The target is a DUF1801 domain-containing protein from Alphaproteobacteria.

Target sequence: MVEGPGLTPVEYLDRFFDELRAEVRANPKLAARLVKALGGNVVFENETKMEIANPYALATGPKAKFLSVFGAMKLGDIKKVLKENNLATRVDMNGKSADQLIEMMYNRAAMKVQERKSSF

Starting minibinder sequence: MSFLEKALKILKLILSLEDGDGVIVIDNVWVDIYKENGKIYLALERIKKKGDKKEKKVIYVDIDFNKSNPFDALLIIAIAYALVQDLDDDQ

Here is the predicted structure of the unmutated complex.
Amino acid sequence: MVEGPGLTPVEYLDRFFDELRAEVRANPKLAARLVKALGGNVVFENETKMEIANPYALATGPKAKFLSVFGAMKLGDIKKVLKENNLATRVDMNGKSADQLIEMMYNRAAMKVQERKSSF
Amino acid sequence: MSFLEKALKILKLILSLEDGDGVIVIDNVWVDIYKENGKIYLALERIKKKGDKKEKKVIYVDIDFNKSNPFDALLIIAIAYALVQDLDDDQ
């Protein structure tokens, strides 16, 4: 009934995905372009630094992205973003961990974005 | 669990989630999921801890299930999962 070198359809799929994994790891930029062709979007950590400068824009998107983006930053850089975007004073930030500062950044940025949208 | 099965496990969770937050951990990859009105946002994060060294690799992905079919979504997830993993972890 089944013919060929002993590969079932499932075995061909497993092989295809294994080869896909190998090629993607060898060619990250090509892989990112493939994701775009499939209708997705992929952002690497280095490209994320441009978006890190705007917590208001990131707060309009998924919280998971916001937390992961700022979680990759050094504490000093997190404080700089908070100050430059008028989301916290030095007193607000005193004694807080990076995780606490990121939560505060998200909550305050999301609140300010929501206040603008709620003008009606 | 094969690579295909790992990607399928992520897709299955996405399809089963209600709107809001979800998380799944497969091997050393954290997959943070946010679902809203058919739109899916993933942050795939790998943290490798070696002594006092941290290597953090983060891949952000969005998928619009209102415009994408499930197979395209599976391919996107599989590609993203592969991008965040080290080659050495599978040898």

All structures and binding outcomes here are computed predictions, and none has been checked by experiment.

## Design 1: K56R and D90N

Binder K56, on strand 4, has no stable target contact, while D90, in the C-terminal loop, forms salt bridges with target R21 and R25. With K56R and D90N, the design ranks about level with the start, which remains the baseline. In a shifted pose, R56 forms a salt bridge with target E45 and touches V69, while N90 lets go of both arginines. The gained and lost charge pairs may offset each other.

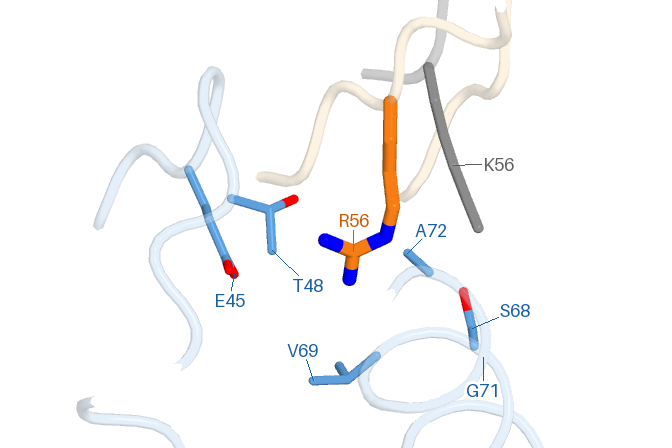
K56R, with the old side chain in gray, the new one in orange and target residues, including E45 and V69, in blue. Throughout, dashed lines are the polar contacts of just the one model drawn; the text counts only contacts that most of the models share.

## Design 2: F3M and F71Q

F3M and F71Q replace two binder rings that meet target F17, one on helix 1 and one on helix 2. F3 also touches target R21. The design is a poorer predicted binder, with no reliable pose. Lost aromatic packing around target F17 is a plausible cause, though either mutation could be responsible.

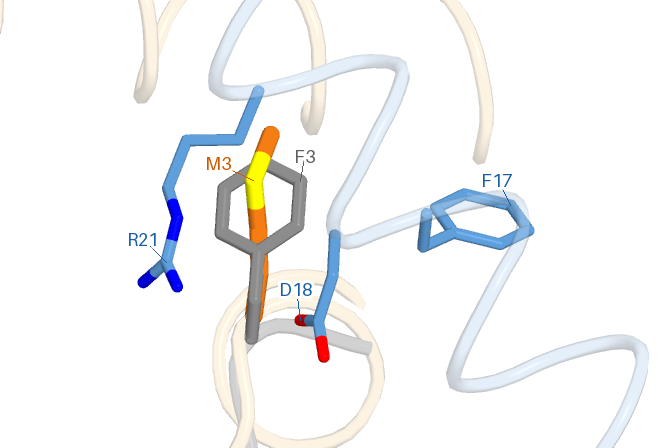
F3M laid onto the baseline pose, beside target F17, D18 and R21.

## Design 3: D32S and Y60F

D32S alters a strand 2 residue with no lasting target contact. Y60F removes the hydroxyl from a strand 4 residue that pairs backbones with target V43 and lies against V43, T48 and K65. The pair is predicted to be tolerated, and the baseline stands. The pose moves, but F60 keeps the backbone bond and the K65 contact, suggesting that the hydroxyl is dispensable here.

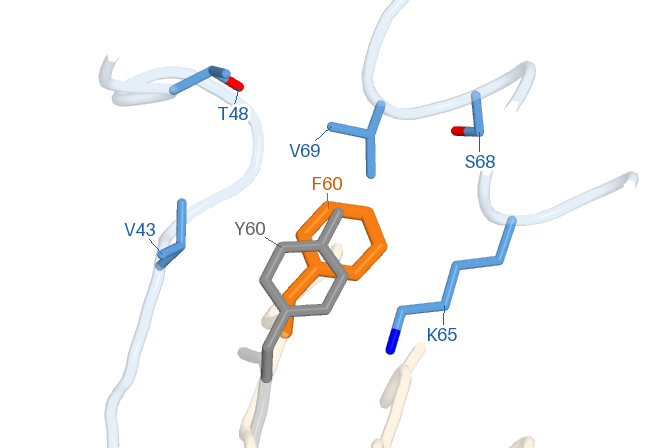
Y60F among target residues including V43, T48 and K65.

## Design 4: I59A

Binder I59, on strand 4, rests against target F44. Trimming it with I59A brings a large predicted gain, and this design becomes the baseline. A59 only grazes target V42, V43 and F44, but the binder resettles: I79 reaches target L34, and Q85 replaces D86 in making a backbone hydrogen bond to target R25. The branched isoleucine probably takes up too much room beside the target strand.

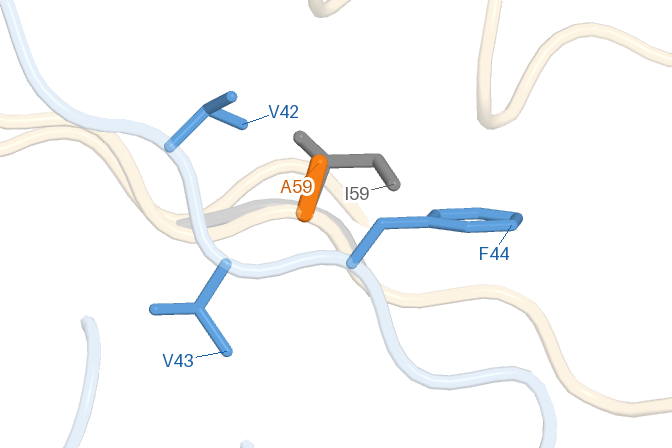
I59A facing target V42, V43 and F44.

## Design 5: Y60H

In the new baseline, binder Y60 pairs backbones with target V43 and touches V69. Y60H underperforms in silico. H60 keeps the pairing and hydrogen-bonds to target E45, but the pose shifts and binder I79 loses target L34. Since phenylalanine is tolerated in design 3, the smaller, more polar ring is a likelier cause than the missing hydroxyl.

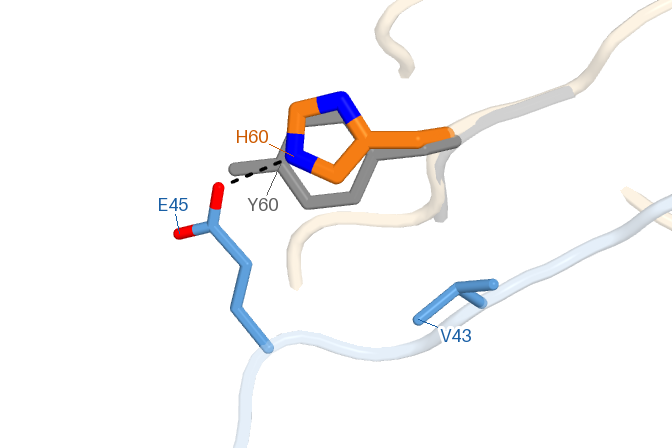
Y60H near target V43 and E45, with the old binder laid onto the new pose.

## Design 6: D62S and L83Y

Binder D62, on strand 4, holds target N41 through backbone pairing and a further hydrogen bond. L83, on helix 2, sits among target V24, P28, A31 and F44. D62S with L83Y leaves the ranking essentially unchanged, and neither is kept. In an altered pose, S62 retains only the backbone bond, and Y83 touches only P28 and F44. Both mutations may be neutral, or their effects may cancel.

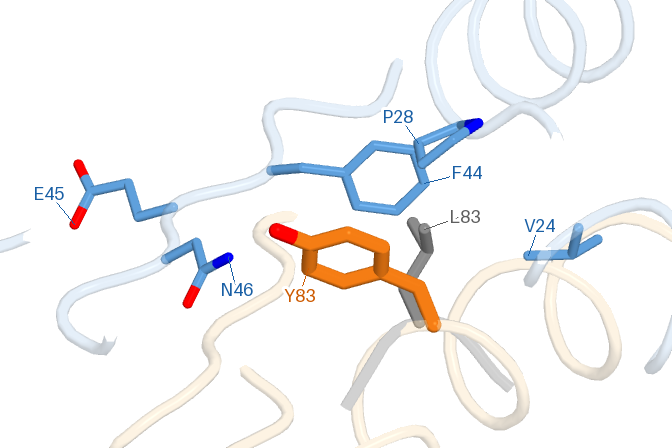
L83Y near target V24, P28 and F44, with the old binder laid onto the new pose.

## Design 7: S2H and E55R

Binder S2, just before helix 1, hydrogen-bonds to target D14, and E55, on strand 4, brushes target N46 and E47. Together, S2H and E55R rank worse. H2 touches D14 without the hydrogen bond, and R55 finds no stable partner. As the pose shifts, binder F71 and I79 lose target F17 and L34, respectively. Serine may help anchor the N-terminus, but its role is not isolated.

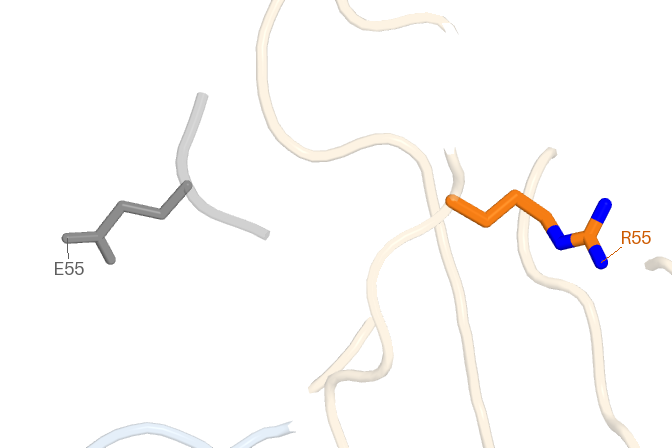
E55R, with the old binder laid onto the new pose and no target residue close enough to draw.

## Design 8: A59L and L83W

A59L and L83W enlarge two binder residues near target F44. A59 skims it, while L83 contacts it along with target V24, P28 and A31. The result is a large predicted loss, and the binder cannot be placed with confidence. Crowding around F44 seems likely, and leucine restores the bulk removed in design 4.

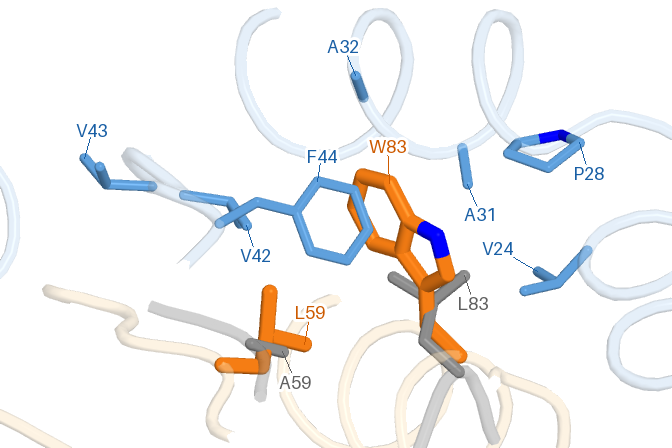
L83W and A59L around target residues including V24, P28 and F44.

## Design 9: F3A and Q85I

F3A removes the binder ring that lies against target F17 and R21. Q85I changes a residue just past helix 2 that hydrogen-bonds to target R21 and, through its backbone, to R25. The pair is predicted to be severely damaging, leaving no dependable pose. Alanine cannot cover F17 as a ring does, and isoleucine has no side-chain hydrogen bonding, so both may contribute.

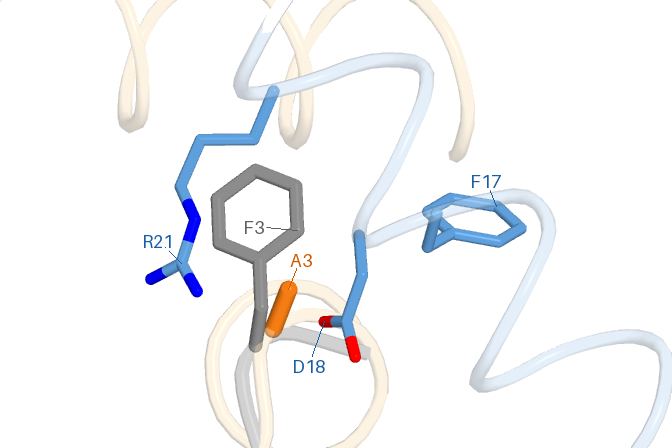
F3A laid onto the baseline pose, next to target F17, D18 and R21.

## Design 10: I79M

Binder I79 projects from helix 2 into a hydrophobic patch of target L20, V24, A31, L34 and V35. I79M makes a poorer predicted binder. Methionine keeps most of the patch but loses A31. Nearby, binder A82 loses its hydrogen bond to target R25, Q85 its bond to target R21, and L87 its packing against R25. The compact, branched isoleucine probably seats the helix better than a long, flexible chain.

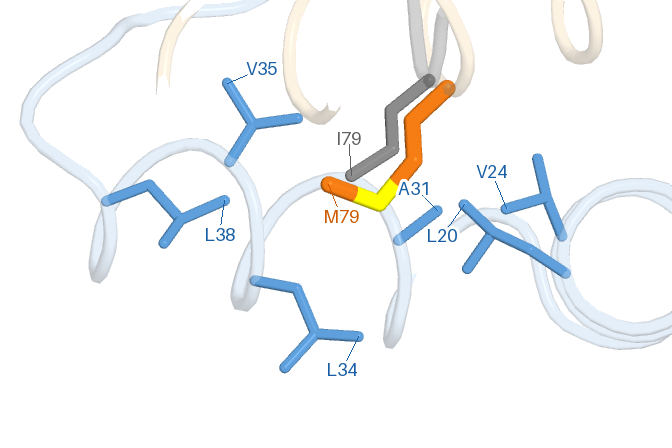
I79M among target L20, V24, A31, L34, V35 and L38.

## Design 11: V58A and A82L

Binder V58, on strand 4, pairs backbones with target E45. A82, on helix 2, lies against target R21 and V24, with a backbone hydrogen bond to R25. The design carrying V58A and A82L ranks far worse and yields no trustworthy pose. Alanine can still pair backbones, so crowding by leucine between the helices is the more natural suspect, although neither mutation is tested alone.

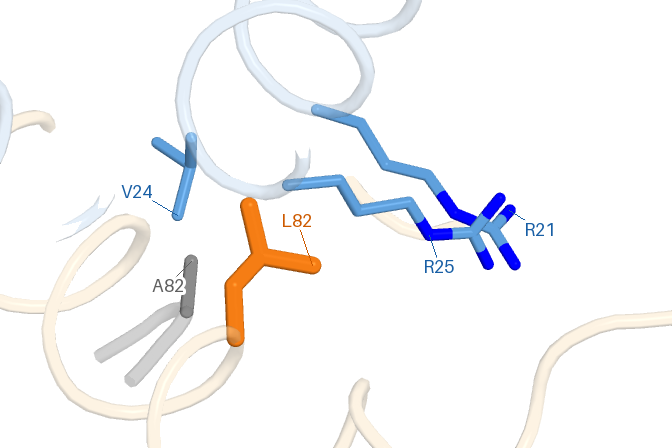
A82L beside target R21, V24 and R25.

## Design 12: A59F

A59F puts a ring where the binder's alanine makes only faint contact with target V42, V43 and F44. It underperforms badly in silico. F59 does meet F44, but the pose is displaced. As with isoleucine, and possibly leucine, bulk here seems to cost more in overall fit than it earns in local packing.

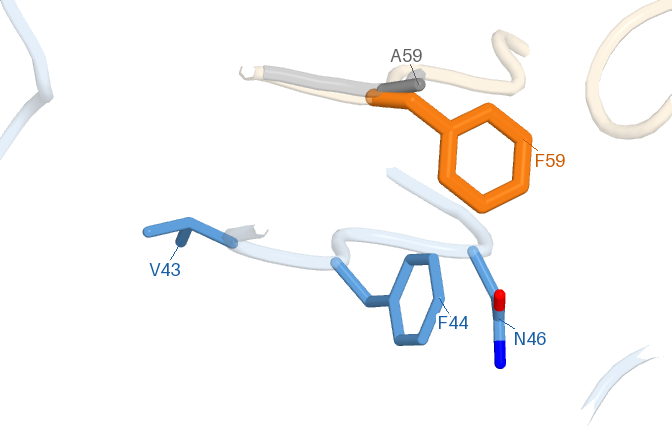
A59F near target V43, F44 and N46, with the old binder laid onto the new pose.

## Design 13: F3L and F71R

F3L and F71R exchange the binder's two rings at target F17 for an aliphatic chain and a charged one. The predicted loss is large, and no convincing pose emerges. Leucine offers less flat surface, and arginine brings charge to a hydrophobic contact. Like design 2, this suggests that F17 favors aromatic neighbors, without showing which matters more.

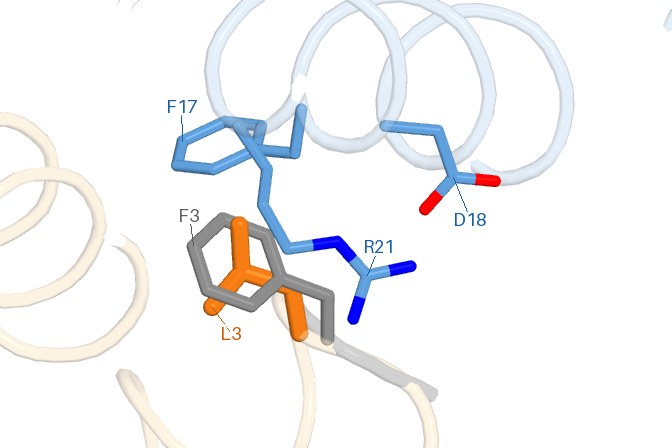
F3L laid onto the baseline pose, with target F17, D18 and R21.

## Design 14: V58G and L83Y

V58G strips the side chain from the binder residue paired with target E45. L83Y again replaces the leucine among target V24, P28, A31 and F44. This design outperforms the baseline in silico and takes its place. G58 keeps the backbone pairing, Y83 touches target P28, F44 and E45, and binder A59 now rests on F44. L83Y brings no net gain alongside D62S, so either glycine helps, perhaps by letting the strand adjust, or D62S masks a benefit of tyrosine.

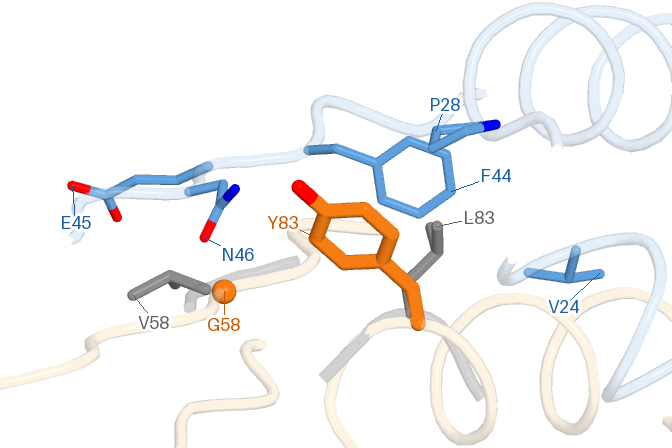
L83Y and V58G near target P28, F44 and E45, with the old binder laid onto the new pose.

## Design 15: I63F and Y83R

Binder I63, on strand 4, has no persistent target contact, while Y83 lies against target P28, F44 and E45. I63F with Y83R gives a better predicted binder, and both join the baseline. F63 merely brushes target G39 and G40. R83 packs along target P28, A31 and F44 and hydrogen-bonds to the backbone of V24 and R25, while binder I79 picks up target L34. Arginine plausibly caps carbonyls at the end of the target helix while its stem supplies packing, though F63 may share the credit.

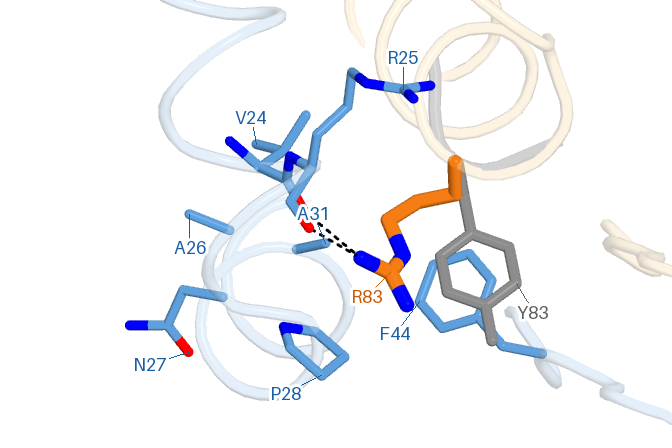
Y83R with target residues including V24, R25, P28, A31 and F44.

## Design 16: K56L and I79M

Binder K56 now forms a salt bridge with target E45 and pairs backbones with E47, while I79 contacts target V24, A31, L34 and V35. Combining K56L and I79M is predicted to be highly damaging, with no reliable pose. I79M is already unfavorable alone in design 10, and removing the salt bridge probably adds to the cost.

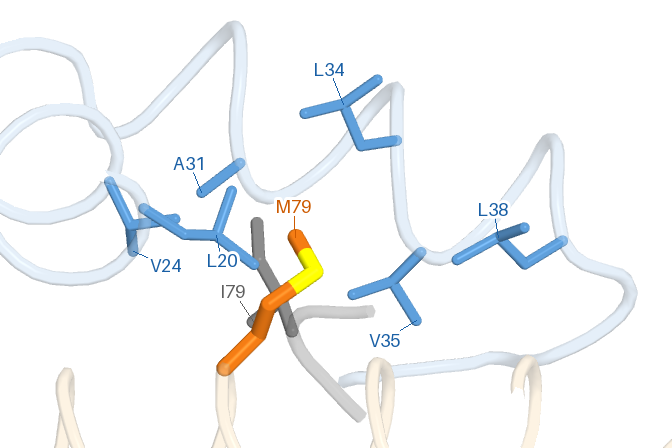
I79M beside target residues including V24, A31, L34 and V35.

## Design 17: K35R and D62T

K35R alters a strand 2 residue with no stable target contact. D62T replaces the binder aspartate that pairs backbones with target N41, packs against it and adds another hydrogen bond. The design ranks worse. The pose shifts, R35 stays unengaged, and T62 keeps only the backbone bond. Serine also gives up the extra bond in design 6 without a net penalty, so that loss alone does not explain the result.

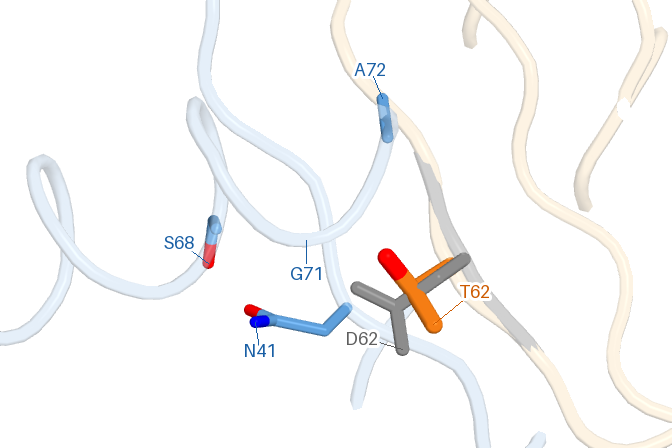
D62T near target N41, S68, G71 and A72, with the old binder laid onto the new pose.

## Design 18: F3Y and I79L

F3Y adds a hydroxyl to the binder ring at target F17 and R21. I79L moves the branch point of the side chain facing target V24, A31, L34 and V35. The result is a much poorer predicted binder that cannot be reliably positioned. Both changes are conservative, which suggests that at least one site needs a closely matched shape.

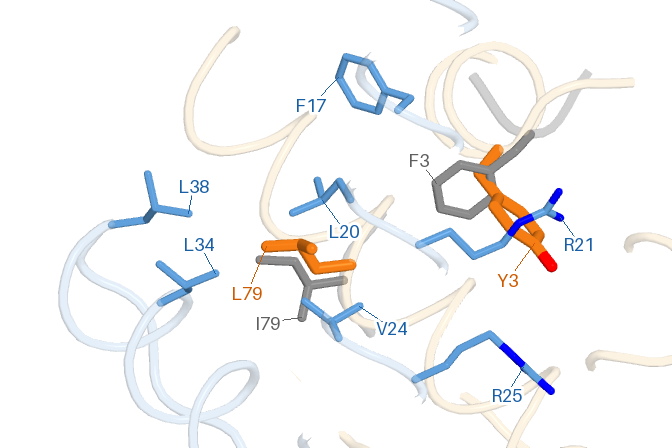
I79L and F3Y laid onto the baseline pose, near target F17, R21, V24 and L34.

## Design 19: E55R and A82W

Binder E55 grazes target E47, while A82 touches target R21 and makes a backbone hydrogen bond to R25. E55R with A82W produces a large predicted loss. R55 only skims target N46. W82 reaches target F17, L20, R21 and V24, but the pose shifts, breaking the bond from binder S2 to target D14 and the packing of binder F3 and L4 on target F17 and L13, respectively. Tryptophan may pry helix 1 away, although E55R also features in the loss of design 7.

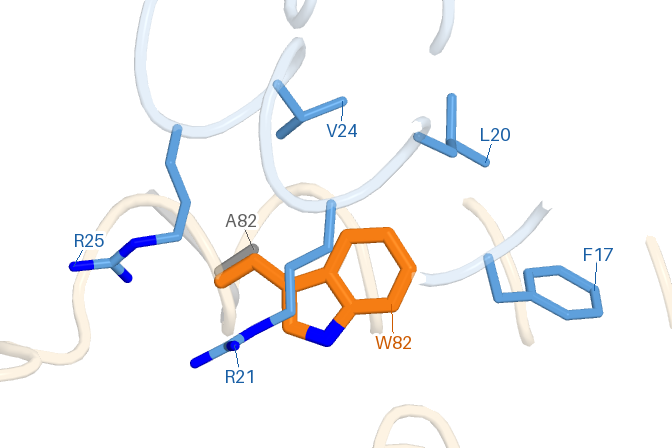
A82W among target F17, L20, R21, V24 and R25, with the old binder laid onto the new pose.

## What the predictions favor

Design 15 is the best overall and ranks far better than the start. It carries V58G, I59A, I63F and L83R.

Final sequence: MSFLEKALKILKLILSLEDGDGVIVIDNVWVDIYKENGKIYLALERIKKKGDKKEKKGAYVDFDFNKSNPFDALLIIAIAYARVQDLDDDQ

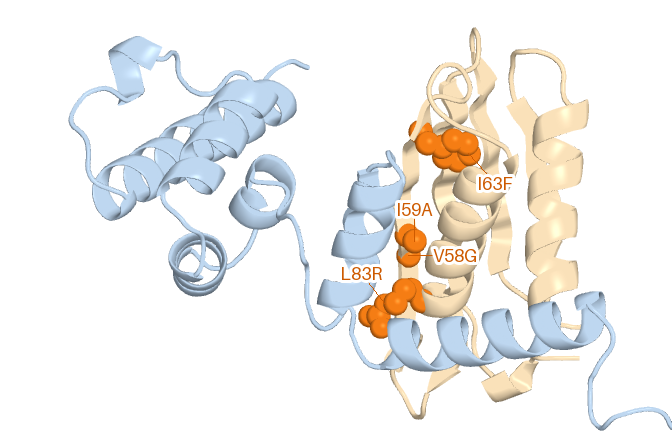
The final complex, with the target in pale blue, the binder in pale orange and the side chains that differ from the start as orange spheres.

The predictions favor a binder whose strand 4 pairs backbones with target N41, V43, E45 and E47, through positions 62, 60, 58 and 56. The clearest preference is for a small residue, alanine, at 59, opposite target F44. Tyrosine ranks above histidine at 60, and the best design has glycine at 58, aspartate at 62 and a positive charge at 56 to meet target E45.

On the helices, the favored binder surrounds target F17 with F3, F71 and nearby leucines, and fits I79 against target V24, A31, L34 and V35. Position 82 stays small, and arginine at 83 appears to combine packing with hydrogen bonds to the target backbone. Polar residues line the rim, with binder S2 at target D14 and binder Q85 and D90 at target R21.

The predictions argue against bulk at binder position 59 and methionine at 79. On the less direct evidence of paired mutations, they also argue against enlarging A82 or replacing the phenylalanines that face target F17.